Biochemist: The target is nuclear receptor 2C2-associated protein from Meliponini: MFDNCPETCWNSDAGTPQWVIINFEQECEVRSFEIEFQGGFVGKNCHLEIGNKETKFHESFYPEDKNALQVFNVKNPKKAKTFKFIFNKSTDFYGRIIIYKLSLYS

The starting nanobody, numbered sequentially along its chain, is: EVQLVESGGGLVQAGGSLRLSCAASGSSISNYHSGWYRQAPGKQRVVVASISIGGILIYSNSVKGRFTISRDNAKNTVYLQMNSLKPEDTAVYYCWLISRSSNDYWGQGTQVTVSS

Predicted complex (target, then binder):
């Protein structure tokens, strides 16, 4: 039996991947990045896509569920204009992802 | 007490556009993460988009760059611009806010119906 009540529906861990895109006007080689999540609303099964749809490189990263700025190194840096951070799941039951800071470094 | 009022929903043809508004009262939206959820009939609720206190934009892959979240702090309003609408975008759209201390607020929803 399906329940259409919003409160009941909010109890399911149902979601699609969520993403943040950073675009630069010039090609950049990103060697590390920092992310600060709100604990309880942290991305899981994450990866960084480097490049556009014709040429993409992927690297996984694994944030901890905490209220802290976390640093991640890019193992195989590439020059690109587009950097897409993909979060396949969230630690939040409702799938919310809350990011206070996202900084990219060359 | 924060109160959220959504508006801008309605019936629209496939390929069309709508802009949803979420007017907040009782506190400044600049102190909150803001976002939109949607729920289609018979489907699970999904996050559509959110914007952090610092302005970071997060989108669900389900909208594939067709939607844009924004906010206007002076009008205390969060927006969702929906372009290239498809019948599968038919849903009730809910606005939400959440503070750094994890106090959250939800609107009552606005219906969007996309006809083919």
């Amino acid at each position: 039996m399906f329940d259409n009540c919003p409160e009941t529906c909010w109890n399911s861990d149902a979601g699609t991947p969520q993403w943040v895109i950073i675009n630069f006007e010039q090609e950049c080689e990103v060697r590390s990045f920092e992310i600060e999540f709100q604990g309880g609303f942290v991305g899981k099964n994450c990866h960084l896509e480097i490049g556009n749809k014709e040429t993409k490189f992927h690297e996984s990263f694994y944030p901890e569920d905490k209220n802290a700025l976390q640093v991640f190194n890019v193992k195989n840096p590439k020059k690109a204009k587009t950097f897409k951070f993909i979060f396949n799941k969230s630690t939040d039951f409702y799938g919310r992802i809350i990011i206070y800071k996202l900084s990219l470094y060359s | 007490e924060v109160q959220l009022v959504e508006s801008g929903g309605g019936l629209v043809q496939a390929g069309g556009s709508l802009r949803l508004s979420c007017a907040a009262s009782g506190s400044s939206i600049s102190n909150y993460h803001s976002g939109w959820y949607r729920q289609a009939p018979g489907k699970q609720r999904v996050v559509v988009a959110s914007i952090s206190i610092g302005g970071i934009l997060i989108y669900s892959n389900s909208v594939k760059g067709r939607f844009t979240i924004s906010r206007d702090n002076a009008k205390n309003t969060v927006y969702l611009q929906m372009n290239s609408l498809k019948p599968e975008d038919t849903a009730v759209y809910y606005c939400w806010l959440i503070s750094r201390s994890s106090n959250d607020y939800w609107g009552q929803g606005t219906q969007v119906t996309v006809s083919s």

Structural biologist: All the structures here are models, and every effect on binding is predicted rather than measured.

Biochemist: Binder Y59 rests against target W19, and their backbones share a hydrogen bond. Will Y59P let the binder engage the target more strongly?

Structural biologist: No, far less strongly, by prediction. No reliable pose emerges. Proline lacks an amide hydrogen and restricts the backbone, so it probably disrupts that pairing.

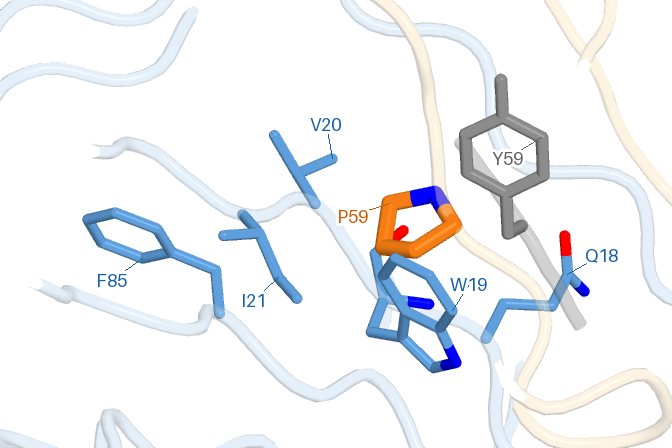
Y59P overlaid on the earlier pose, with the old side chain gray, the new one orange, and target residues including Q18, W19 and V20 blue. Dashes in these pictures mark polar contacts in a single prediction; a bond that most other predictions lack is treated as absent in the text.

Biochemist: Binder I98 touches F41 and I98 of the target. What does I98V do to binding strength?

Structural biologist: Predicted strength increases, and this mutant becomes the template for further substitutions. Valine keeps both contacts, although binder R100 loses its backbone hydrogen bond to target Q38. The smaller side chain may fit this hydrophobic patch more comfortably.

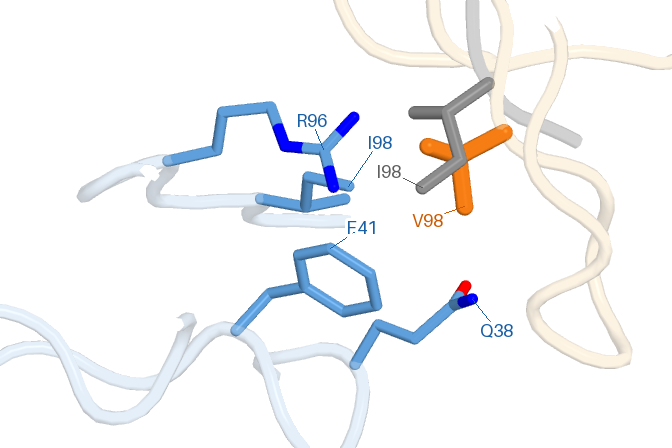
I98V beside target Q38, F41, R96 and I98.

Biochemist: Binder H33 hydrogen-bonds to target Q38 and Y100 and lies against I98 and Y100, while binder R100 only grazes Q38 and Y100. Would H33V with R100N bind better or worse than the template?

Structural biologist: Far worse, in the prediction, with no dependable pose. Losing histidine's hydrogen bonds could contribute, but the two substitutions can't be separated.

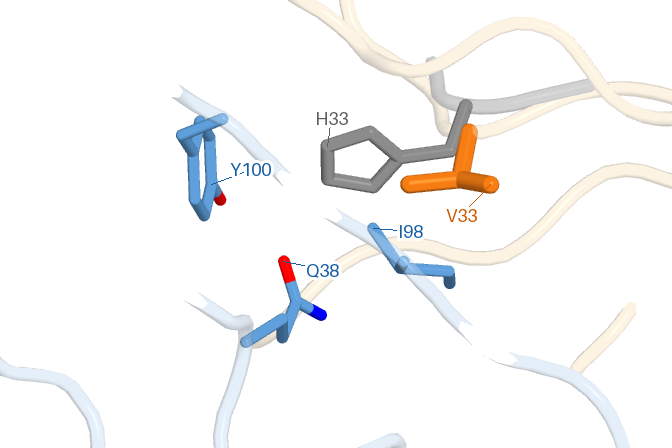
H33V overlaid on the earlier pose, near target Q38, I98 and Y100.

Biochemist: Does replacing that same histidine alone, with H33F, improve or worsen binding?

Structural biologist: It greatly worsens predicted binding. Phenylalanine touches target I97 and I98 but makes neither hydrogen bond. Binder I56 gains contact with target V20, while binder Y37 loses its packing against target Y94. A bulky nonpolar ring may shift how the binder sits.

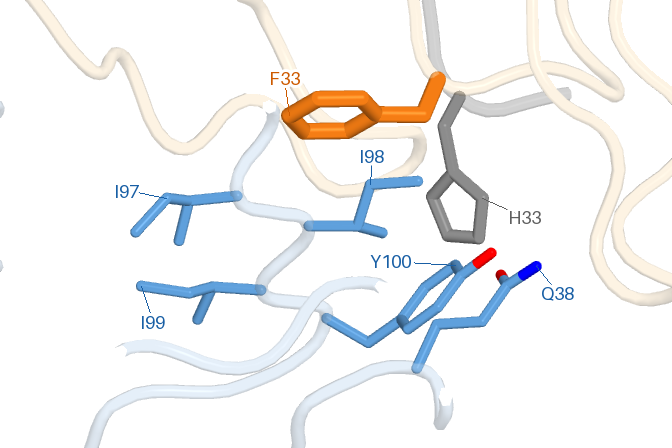
H33F among target Q38, I97, I98, I99 and Y100.

Biochemist: Binder S99 hydrogen-bonds through its backbone to target Q38. Will S99D together with H33F make the binder engage more strongly?

Structural biologist: No, it is expected to engage less strongly than the template. D99 keeps the backbone bond, and F33 meets target I98, I99 and Y100. Binder I56 gains target V20, but binder S52 loses its hydrogen bond to the target's I99 backbone. The drop is milder than with H33F alone, so aspartate may compensate somewhat.

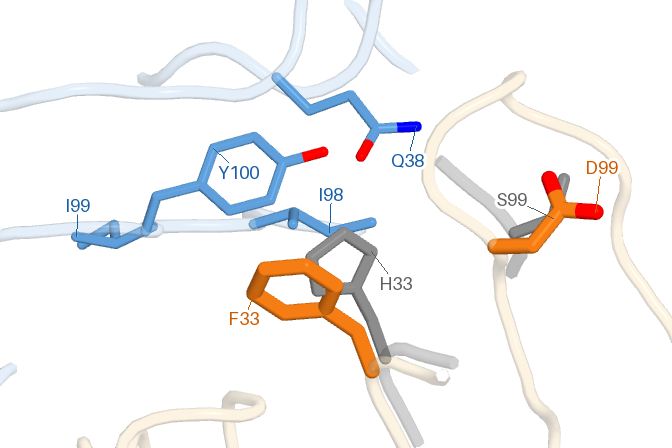
H33F and S99D with target Q38, I98, I99 and Y100.

Biochemist: Binder S102 also hydrogen-bonds to target Q38. How does S102F affect binding strength?

Structural biologist: Computed strength falls sharply, and the binder can't be placed with confidence. Phenylalanine removes the hydroxyl and may crowd this target loop.

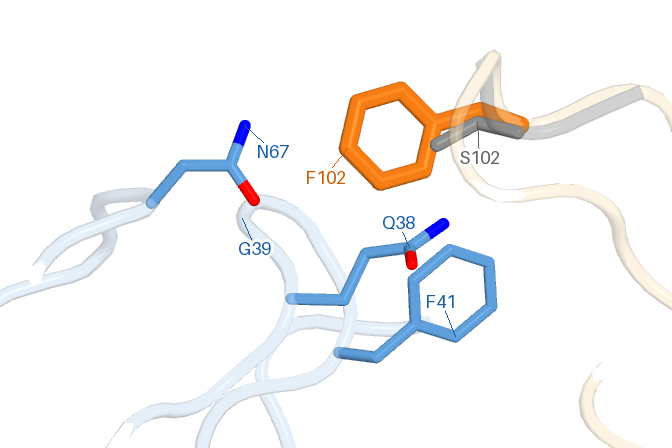
S102F overlaid on the earlier pose, near target Q38, G39, F41 and N67.

Biochemist: Binder D104 forms a salt bridge with target R96. Would the D104V mutant bind better or worse?

Structural biologist: Much worse than the template, by prediction. There is no trustworthy pose to inspect, but valine can't pair with arginine's positive charge, which is the likely cost.

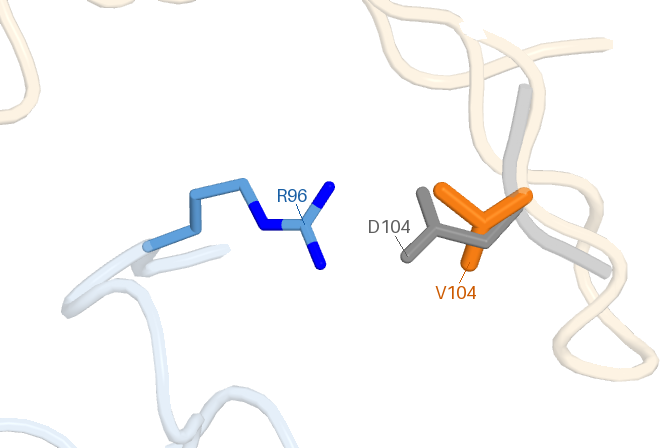
D104V overlaid on the earlier pose, beside target R96.

Biochemist: Binder I58 nestles against target V20, I97 and I99, and binder S102 has its bond to Q38. Does I58L with S102H improve or worsen binding?

Structural biologist: It worsens modelled binding. L58 keeps target I97 and I99 but trades V20 for F87. H102 hydrogen-bonds to target Q38 and the G39 backbone, and touches Q38 and F41. These richer contacts don't explain the decline, and either substitution could be responsible.

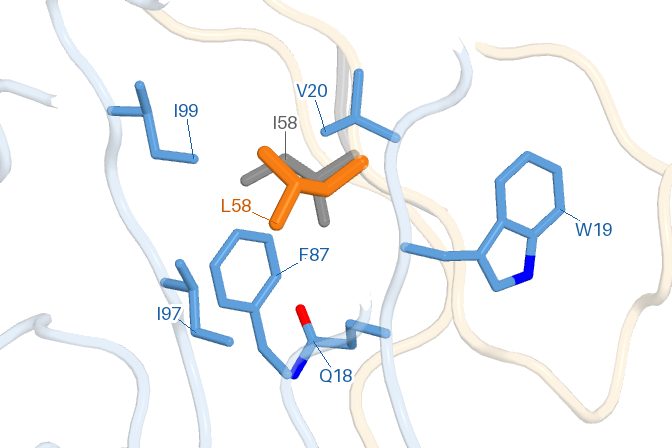
I58L among target residues including V20, F87, I97 and I99.

Biochemist: Back to binder H33, with its bonds to target Q38 and Y100. Will H33K give stronger engagement?

Structural biologist: No, the prediction is far weaker engagement, without a credible pose. A long, charged side chain may be hard to accommodate beside the target's hydrophobic I98.

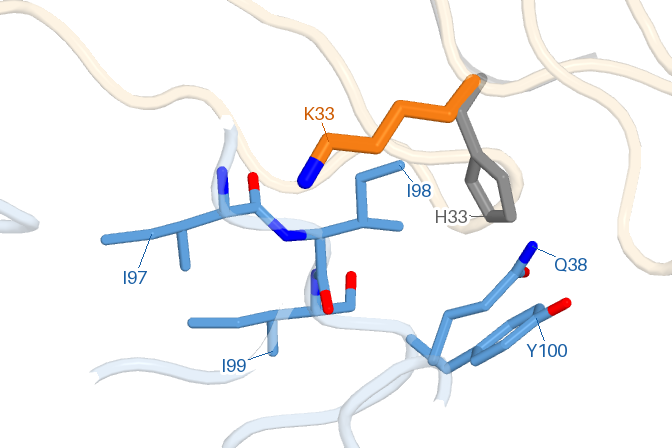
H33K overlaid on the earlier pose, near target Q38, I97, I98, I99 and Y100.

Biochemist: What is the impact of Y59H, where the binder's tyrosine has both packing and a backbone bond with target W19?

Structural biologist: Predicted strength is essentially unaffected, so the template keeps tyrosine. Histidine preserves both interactions, which probably explains the tolerance, and binder N61 adds a hydrogen bond to W19.

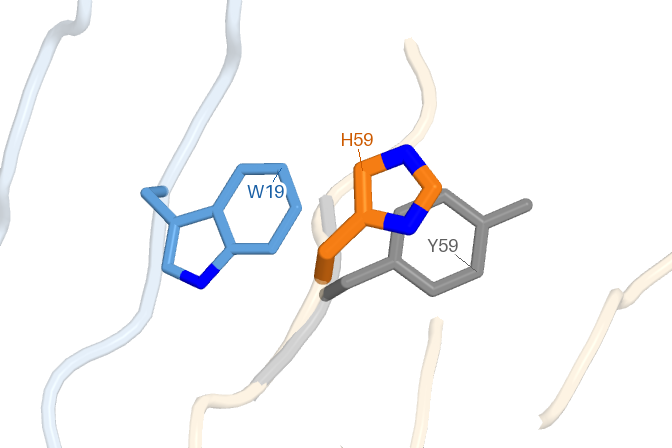
Y59H beside target W19.

Biochemist: Binder H33 contacts target Q38, I98 and Y100, and the binder's S99 backbone bonds to Q38. Would H33A with S99D bind better or worse?

Structural biologist: Better, in the prediction, and both substitutions join I98V in the template. A33 touches only target I98, and D99 keeps the backbone bond. Binder I53 and I56 gain contacts with target Y100 and V20, respectively. Histidine's hydrogen bonds are evidently dispensable here. Since D99 fares worse alongside phenylalanine, alanine's small size may let its neighbours settle against the target, though its share of the gain is uncertain.

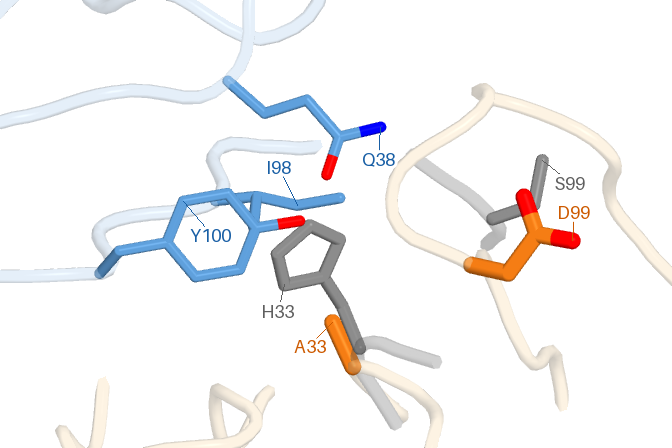
H33A and S99D with target Q38, I98 and Y100.

Biochemist: Binder A33 now touches target I98, and binder Y59 still pairs with target W19. Does A33F with Y59S improve or worsen binding?

Structural biologist: It worsens computed binding substantially. S59 retains both interactions with W19. F33 reaches target I98, I99 and Y100, but binder S52 again loses its bond to the I99 backbone, while binder S62 gains contact with target T16. Earlier mutants make phenylalanine the suspect, though this pair alone can't settle it.

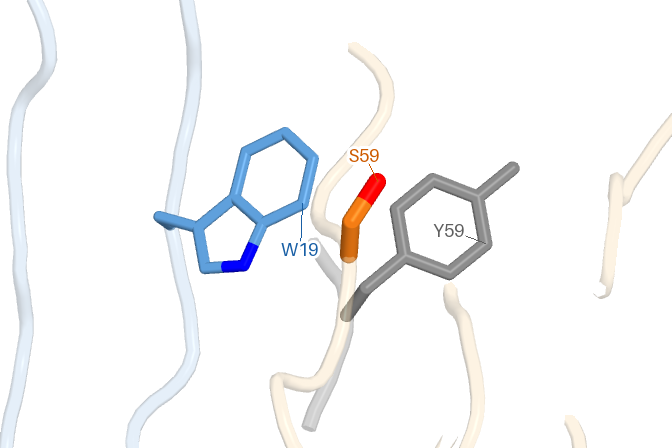
Y59S, from the double mutant, beside target W19.

Biochemist: Will A33F with D104E engage more strongly, changing both the contact with target I98 and the residue salt-bridged to target R96?

Structural biologist: No, far less strongly, according to the model, and the pose is uncertain. Glutamate keeps the charge with a longer reach, but with phenylalanine present we can't judge it separately.

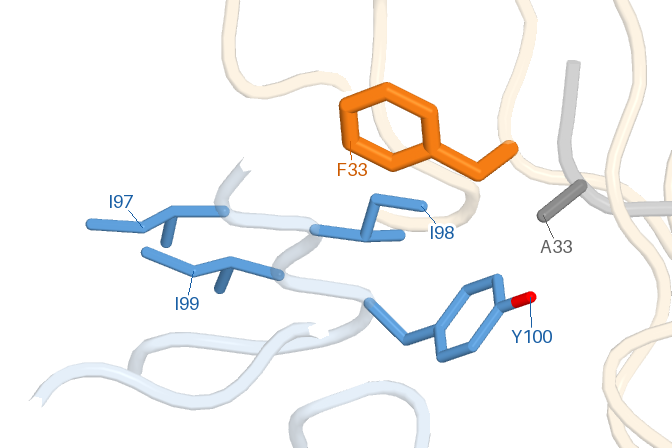
A33F near target I97, I98, I99 and Y100.

Biochemist: How does Y59S alone affect strength, removing the ring that rests on target W19?

Structural biologist: Expected strength is about the same, and the template stays. Serine keeps the backbone bond and contact with W19. Binder N61 and D104 gain packing against target W19 and R96, respectively, while binder I58 loses target V20. The ring appears unnecessary, which points to A33F as the problem when the two are combined.

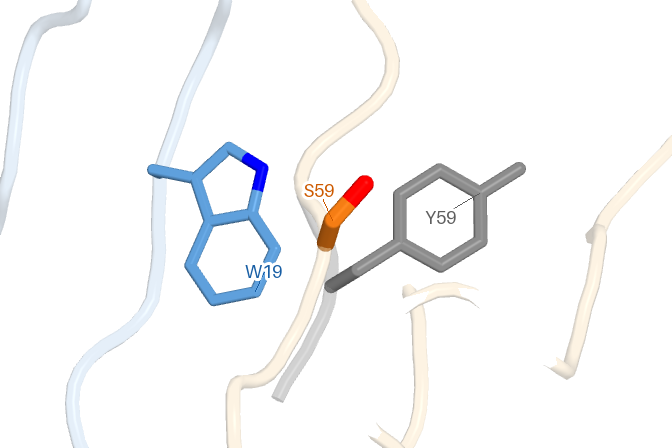
Y59S beside target W19, with the old binder overlaid on the new pose.

Biochemist: Binder I53, in CDR2, leans on target Y100. Would I53P bind better or worse than the template?

Structural biologist: Better, by prediction, so it is carried forward. Proline still touches Y100, so the contacts don't explain the gain. It may hold the loop in a favorable shape.

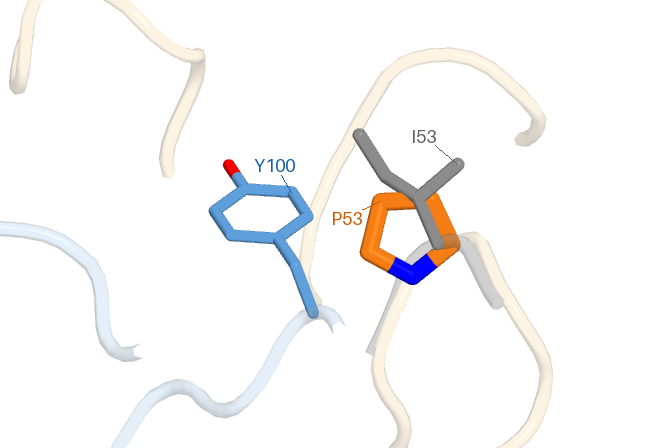
I53P beside target Y100.

Biochemist: Does Y59I improve or worsen binding, at the position that packs and pairs backbones with target W19?

Structural biologist: It markedly worsens predicted binding, although both interactions survive. Binder R45 and K64 gain contacts with target Y94 and W19, respectively, and binder S102 loses target F41. The cause is unclear. Since histidine and serine are tolerated in earlier templates, isoleucine's branching near the backbone may disturb the fit.

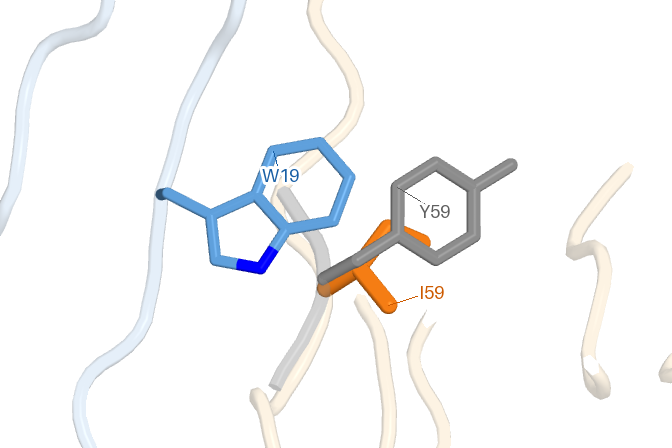
Y59I beside target W19.

Biochemist: Which design is best overall?

Structural biologist: The one carrying H33A, I53P, I98V and S99D. It has a confidently modelled interface and is predicted to bind far better than the start: EVQLVESGGGLVQAGGSLRLSCAASGSSISNYASGWYRQAPGKQRVVVASISPGGILIYSNSVKGRFTISRDNAKNTVYLQMNSLKPEDTAVYYCWLVDRSSNDYWGQGTQVTVSS

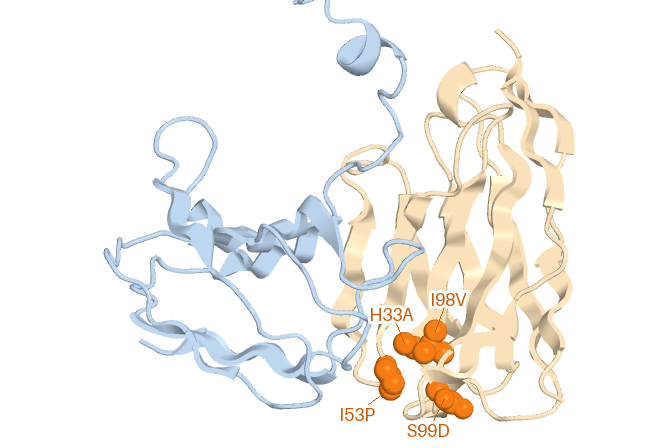
The final complex, with the target pale blue, the binder pale orange, and the side chains changed by H33A, I53P, I98V and S99D as orange spheres.

Biochemist: So what does this target want from a binder?

Structural biologist: The predictions favor compact nonpolar side chains over target F41, I98 and Y100: alanine at binder 33, proline at 53 and valine at 98. Binder I56 and I58 cover the hydrophobic surface around target V20 and I99. Target R96 is met by the binder's negatively charged D104 and aromatic Y37 and W96, while target Q38 takes hydrogen bonds from binder S102 and the D99 backbone. Binder S52 bonds to the target's I99 backbone, and binder 59 and 61 pair backbones with target W19 and P17. Tyrosine, histidine or serine serves at 59.

On the binder, the predictions argue against phenylalanine or lysine at 33, proline or isoleucine at 59, phenylalanine at 102, and trading the charge at 104 for valine. Fit appears to matter more than added contacts.